The target was an acetyltransferase (GNAT) family protein from Bacillaceae.

Target sequence: MKWTIDEQDFSWRLAEASDLDSVLSLLQQAGRWLQTKNTTQWDYYVTDLQGNTAEVKESINRHHTYILESGRKAIASITLDDSPSEWDYSIWGEKAIEVPALYVHRMVVHRDYAGKNIGGRLMEWAREVAKEKGKKCIRFDCLASNSGLNQYYQKRYRRVGIANVYGQHSKYEISL

Starting minibinder sequence: MKSPRQQVKENFKELLSVRLIGQIKKKAKTKEEAFEYALKAARFVYPDEEAFELAEDVLKNVKL

All structures and effects on binding described here were computed, and only experiments could confirm them.

## Variant 1: L15I

Leu15, in the binder's first helix, only grazed the target's Tyr166. The calculation found little difference between this variant and its parent, the starting design, which was retained. Ile15 brushed the target's Ser90 instead, exchanging one marginal contact for another.

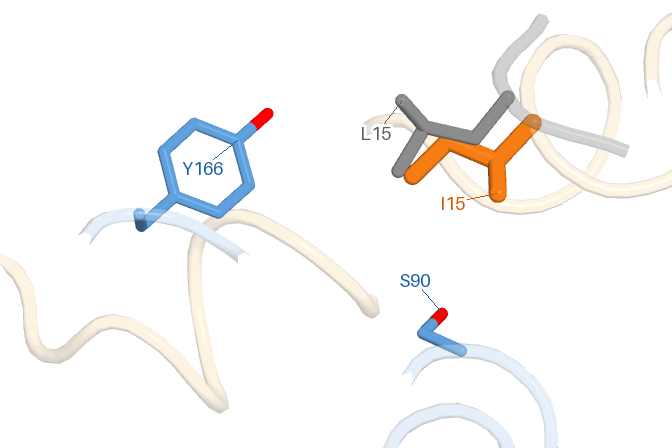
L15I near the target's Ser90 and Tyr166, with the old side chain gray, the new one orange and target residues blue. Dashes in these pictures mark polar contacts in a single prediction; only those that persist from model to model count as bonds in the text.

## Variant 2: L16M/A41R/Y46L

The binder's Leu16 rested on the target's Tyr89, Ala41 in the second helix scarcely reached Tyr89 and Ile97, and Tyr46 in the following loop had no stable contact. The calculation favored the variant, which became the parent. Met16 stayed on Tyr89, Leu46 met the target's Glu86, and Arg41 lay against Ile97 while forming salt bridges with Glu94 and Glu98. The binder's Lys27 and Tyr37 released Glu94. Charge pairing plausibly helped, although the mutations were not separated here.

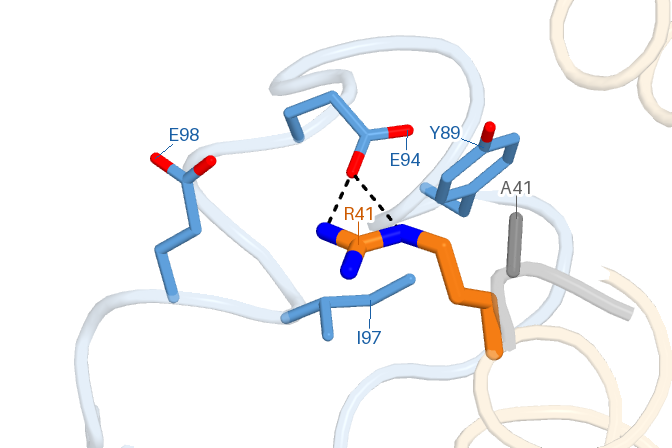
A41R with the target's Tyr89, Glu94, Ile97 and Glu98.

## Variant 3: F44V

Phe44, in the binder's second helix, leaned on the target's Ile97. With valine there, the design was expected to be a stronger binder, and it was carried forward. Val44 touched both Pro84 and Ile97 of the target, suggesting that a compact side chain fitted this nonpolar patch more easily. The gain came even though the binder's Glu50 now lay near the target's like-charged Glu86.

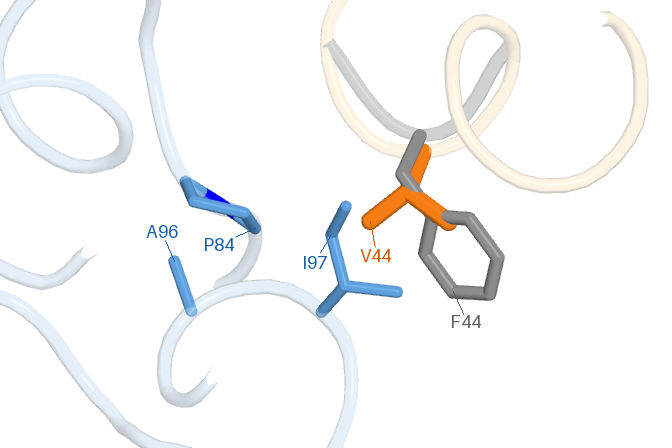
F44V with the target's Pro84, Ala96 and Ile97.

## Variant 4: V45K

The binder's neighboring Val45 nestled against the target's Ser85, Glu86 and Tyr89. Lysine was strongly disfavored by the calculation and was discarded. No reliable binding arrangement emerged. Despite the nearby acid, a long, charged side chain probably could not reproduce valine's close nonpolar fit.

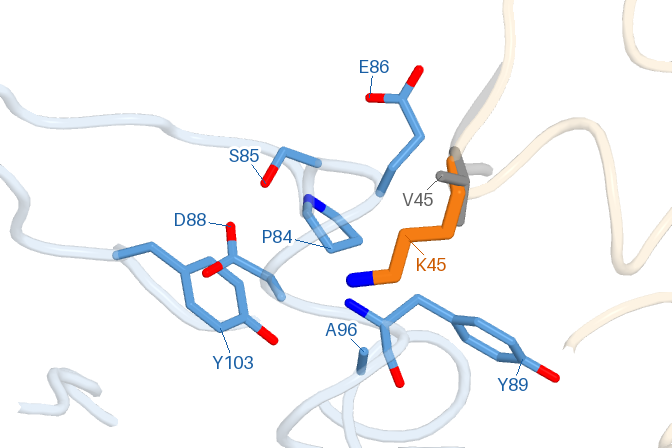
V45K superimposed on the parent's pose, near the target's Ser85, Glu86 and Tyr89.

## Variant 5: Q7I/F12Y/L46Y

In the parent, Gln7 contacted the target's Tyr166, Phe12 its Glu86 and Tyr89, and Leu46 its Glu86. This combination was expected to be a much weaker binder and was dropped. Ile7 and Tyr12 kept the same partners, but Tyr46 made no lasting contact. Hydrogen bonds from the binder's Asn11 to Tyr166 and Gln23 to Glu94 also disappeared. The loss could not be assigned to any one mutation.

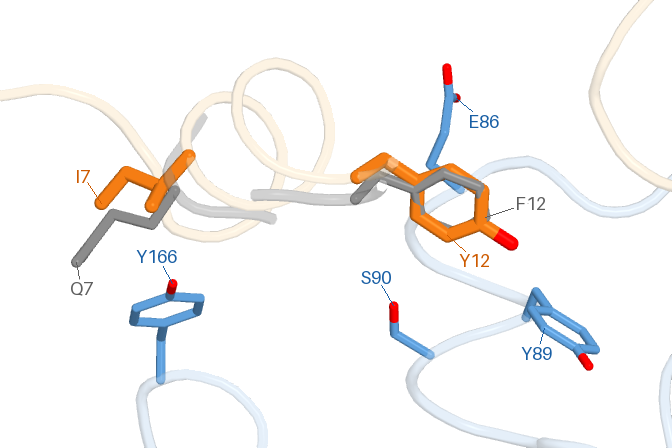
Q7I and F12Y with the target's Glu86, Tyr89, Ser90 and Tyr166.

## Variant 6: S3F/P4R/Q23K

Near the binder's N-terminus, Ser3 touched the target's Tyr44, and Pro4 sat among Tyr44, Trp87 and Tyr166. Farther along the first helix, Gln23 hydrogen-bonded to the target's Glu94. The calculation heavily disfavored the variant, so the parent stood. The binder could not be placed with confidence. Added bulk and charge at the aromatic cluster may have contributed, but so may the change at position 23.

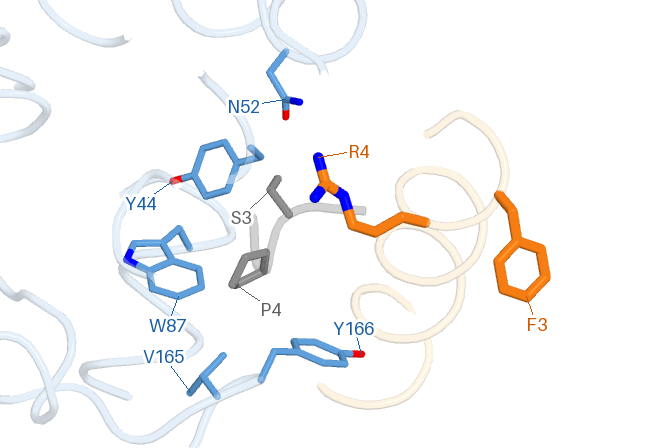
S3F and P4R overlaid on the parent's pose, near the target's Tyr44, Trp87 and Tyr166.

## Variant 7: R41L

The binder's Arg41 paired with the target's Glu94 and lay along Ile97. A weaker binder was expected from the leucine substitution, and arginine was kept. Leu41 preserved the Ile97 contact but could not form a salt bridge, implying that the charge mattered.

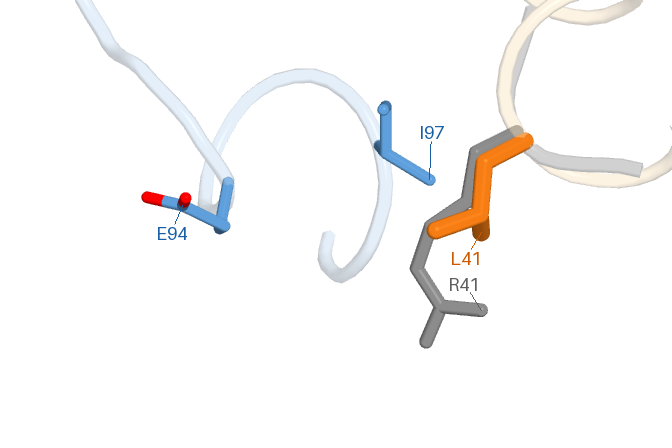
R41L with the target's Glu94 and Ile97.

## Variant 8: Q6T

Gln6, early in the binder's first helix, hydrogen-bonded to the backbone of the target's Gly51. Predicted binding was essentially unchanged, and so was the choice of parent. The shorter Thr6 lost that bond and just skimmed the target's Asn52. The bond apparently added little, as is common where water competes for polar groups.

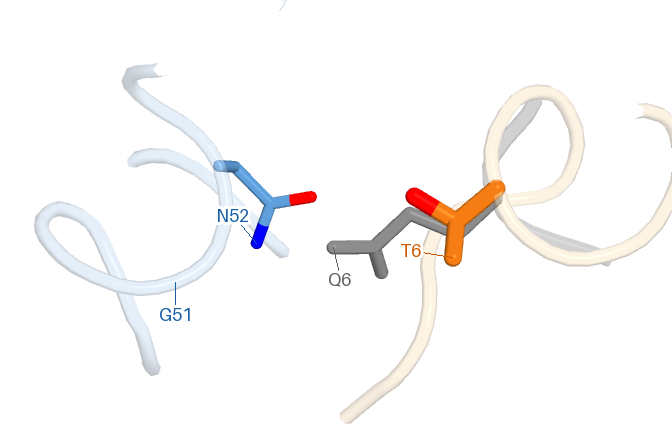
Q6T with the target's Gly51 and Asn52.

## Variant 9: F12Y/R19Q/V44S

The binder's Phe12 contacted the target's Glu86 and Tyr89, Arg19 rested on Tyr89, and Val44 covered Pro84 and Ile97. The variant was expected to be a far weaker binder and was set aside. Tyr12 retained its partners and Gln19 hydrogen-bonded to the target's Ser90 backbone, while Ser44 kept Ile97 but lost Pro84. Poorer nonpolar packing was one possible cause. F12Y, shared with variant 5, was another, though it was never tested alone.

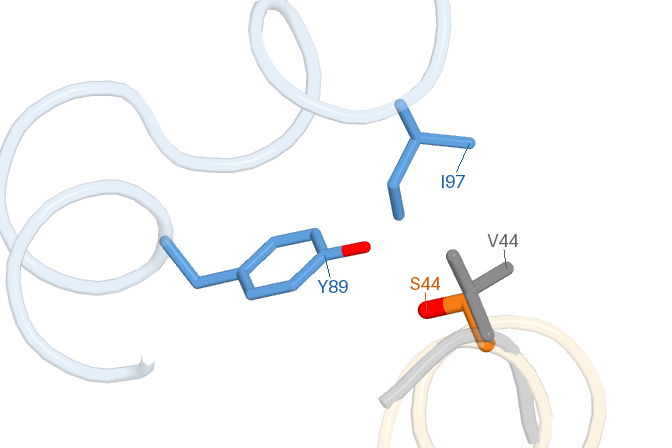
V44S with the target's Tyr89 and Ile97, the parent overlaid on the variant's pose.

## Variant 10: P4A

Pro4 began the binder's first helix, against the target's Tyr44, Trp87 and Tyr166. The calculation neither favored nor disfavored alanine, and proline remained. Ala4 gave up Tyr44 but still reached Trp87 and Tyr166, so the proline ring seemed dispensable.

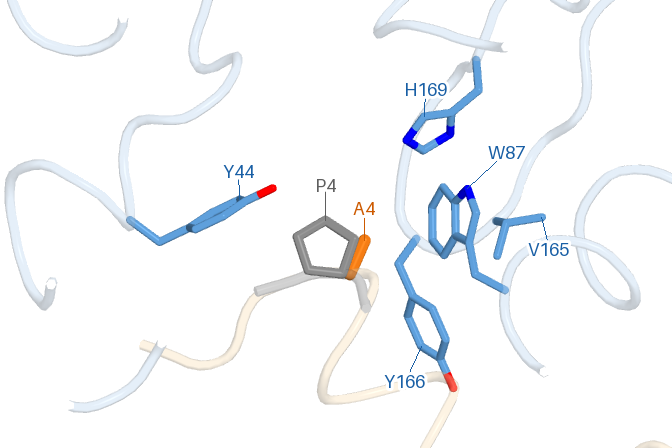
P4A with the target's Tyr44, Trp87 and Tyr166.

## Variant 11: P4F

The same proline, in the target's aromatic cluster, was next replaced with phenylalanine. This variant was expected to bind about as well as the parent, which stayed in place. Phe4 touched Tyr44, Trp87 and Tyr166, while the binder's Arg5 lost its contacts with the target's Trp87 and His105. The site appeared to accommodate extra bulk without rewarding it.

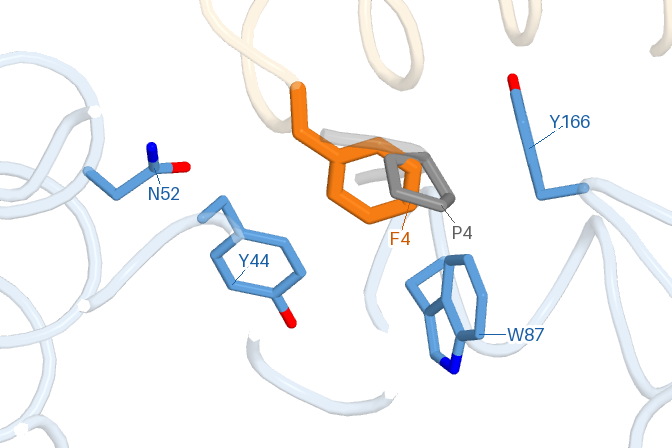
P4F with the target's Tyr44, Trp87 and Tyr166, the parent overlaid on the variant's pose.

## Variant 12: L46R

The binder's loop residue Leu46 lay against the target's Glu86. Arginine was disfavored by the calculation and was not adopted. Arg46 kept that contact and added a salt bridge to Glu86, but the binder's Val45 slipped away from the target's Ser85. The contacts did not clearly explain the loss, although an exposed ion pair may barely repay the cost of shedding water.

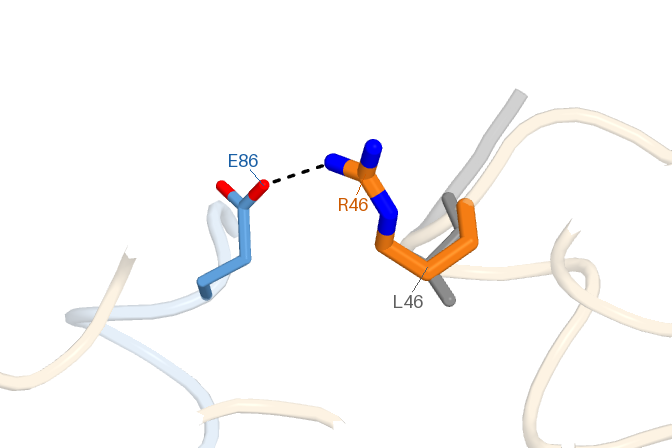
L46R with the target's Glu86.

## Variant 13: R41F

Phenylalanine replaced the binder's Arg41, which engaged the target's Glu94 and Ile97. The result was expected to be a weaker binder, leaving the parent in place. Phe41 touched both residues without any charge pairing, and the binder's Leu46 lost the target's Glu86. An aromatic surface seemed a poor substitute for a positive charge here.

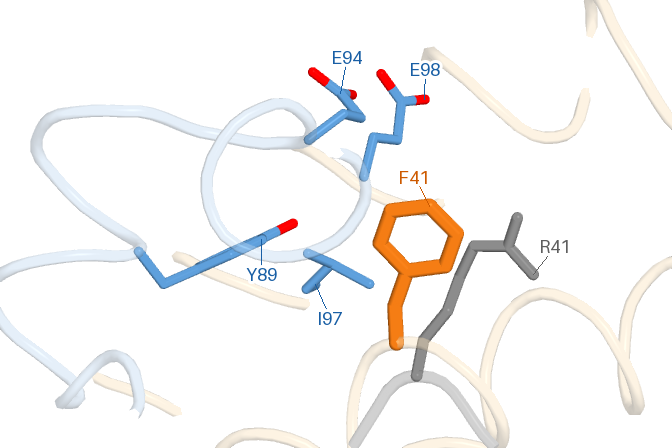
R41F with the target's Tyr89, Glu94, Ile97 and Glu98.

## Variant 14: V45S

Serine was tried in place of the binder's Val45, which fitted against the target's Ser85, Glu86 and Tyr89. The calculation disfavored it by a wide margin, and valine was retained. Ser45 hydrogen-bonded to the Ser85 backbone and still touched Glu86, but no longer reached Tyr89. Together with the lysine result, this suggested a need for nonpolar packing that a hydrogen bond could not meet.

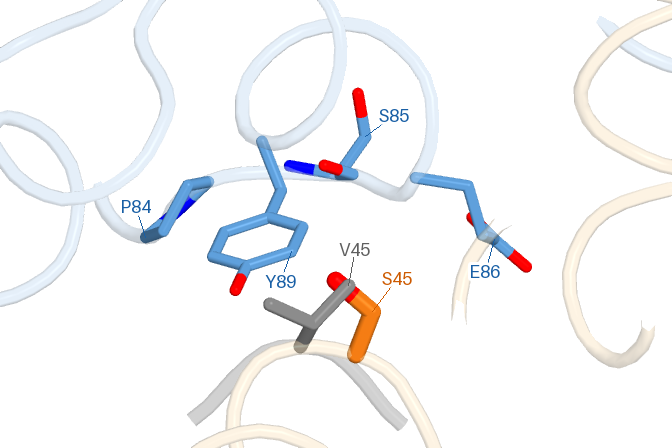
V45S with the target's Pro84, Ser85, Glu86 and Tyr89.

## Variant 15: L15I

The mutation of variant 1 was repeated in the current parent, where the binder's Leu15 rested on the target's Tyr89. This time it was favored by the calculation, and the variant became the parent. Ile15 itself only grazed the target's Ser90, but the binder's Arg19 now lay against Ser90 and hydrogen-bonded to its backbone. The benefit was probably indirect and dependent on the intervening mutations.

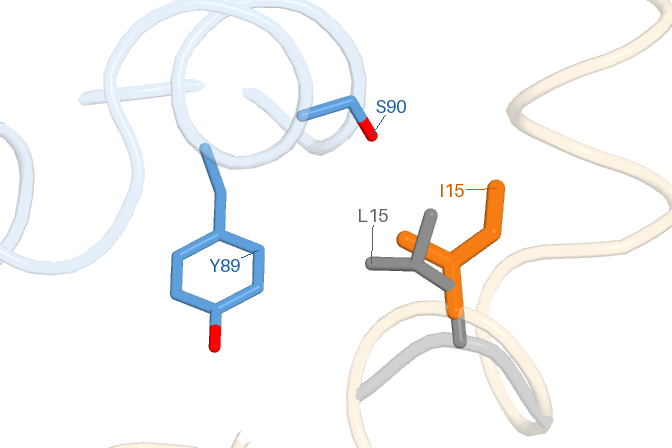
L15I with the target's Tyr89 and Ser90.

## Variant 16: K2R/M16Q/R41Y

The binder's Lys2 had no persistent partner, Met16 contacted the target's Tyr89, and Arg41 engaged Glu94, Glu98 and Ile97. A much weaker binder was expected, and the mutations were discarded. Arg2 brushed the target's Asn52, and Gln16 kept Tyr89 while hydrogen-bonding to Ser90. Tyr41 touched Tyr89 and Ile97 and hydrogen-bonded to Glu94. However, the salt bridges at position 41 vanished, as did the bonds from the binder's Arg19 to the target backbone. Either loss could have contributed.

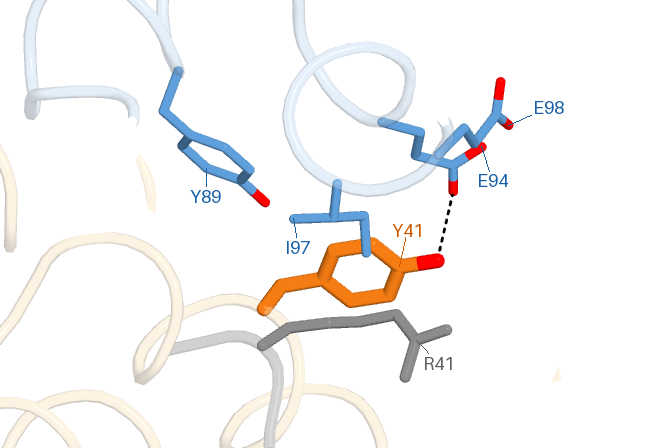
R41Y with the target's Tyr89, Glu94, Ile97 and Glu98.

## Variant 17: P4I/Q7D/V45D

In the binder, Pro4 occupied the target's aromatic cluster, Gln7 touched Tyr166, and Val45 lay against Glu86 and Tyr89. The calculation strongly disfavored this combination, which was not kept. It yielded no dependable model of the complex. Asp45 was a likely contributor, since it would bring negative charge beside Glu86 at a position already sensitive to polar replacements, but its effect was not isolated.

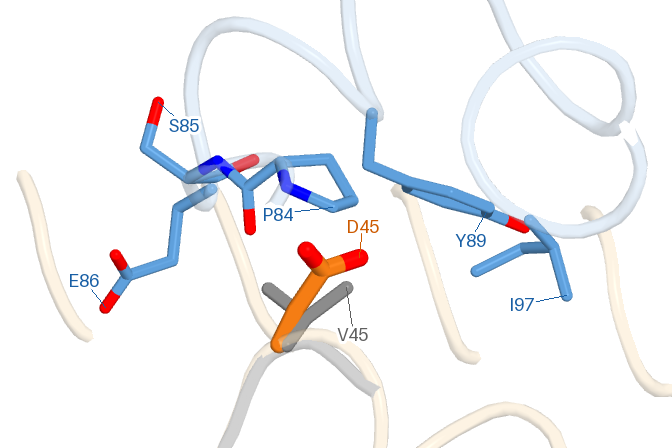
V45D superimposed on the parent's pose, near the target's Ser85, Glu86 and Tyr89.

## Variant 18: R41L

Leucine was tried again at the binder's Arg41, now paired with the target's Glu94 and Glu98 and resting on Ile97. Once more the variant was expected to be a weaker binder, and the parent was retained. Leu41 held only Ile97, and the binder's Leu46 lost the target's Glu86, supporting the inference that this acidic site preferred a positive charge.

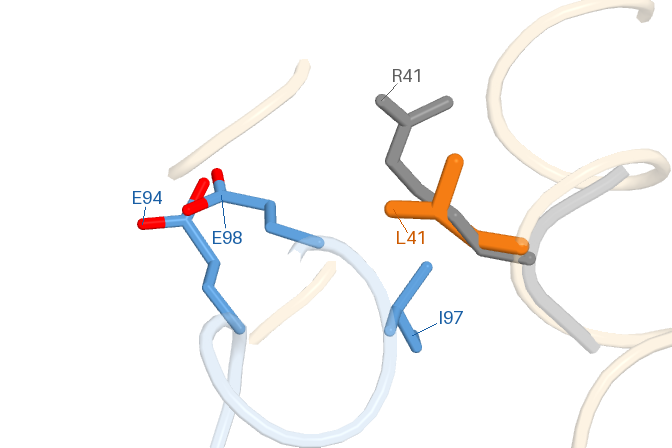
R41L with the target's Glu94, Ile97 and Glu98.

## The final design

Variant 15 was the best design overall, carrying L15I/L16M/A41R/F44V/Y46L. It had a confidently modelled interface and was expected to be a far stronger binder than the starting design.

Final sequence: MKSPRQQVKENFKEIMSVRLIGQIKKKAKTKEEAFEYALKRARVVLPDEEAFELAEDVLKNVKL

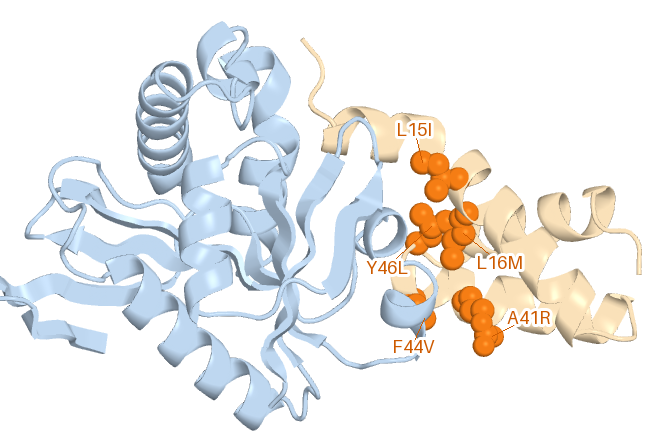
The final complex, with the target pale blue, the binder pale orange and the mutated side chains as orange spheres.

The predictions favored a binder whose first helix ran along the target's Trp87, Tyr166 and Tyr89. The binder's Val8, Phe12 and Met16 supplied nonpolar packing, while Asn11, Arg19 and Gln23 hydrogen-bonded to the target's Tyr166, the Tyr89 and Ser90 backbone, and Glu94, respectively. None of these binder residues was varied alone. Position 15 favored isoleucine only in the later background, position 4 tolerated small or large nonpolar residues, and position 6 accepted threonine.

The clearest predicted preferences lay in and just after the binder's second helix: arginine at 41 for the target's Glu94 and Glu98, compact valine at 44 for Pro84 and Ile97, valine at 45 against Glu86 and Tyr89, and leucine over arginine at 46. The calculations argued against removing the charge at 41 or putting polar or charged side chains at 45. They also suggested that a new hydrogen bond or salt bridge was no reason to give up a close nonpolar fit.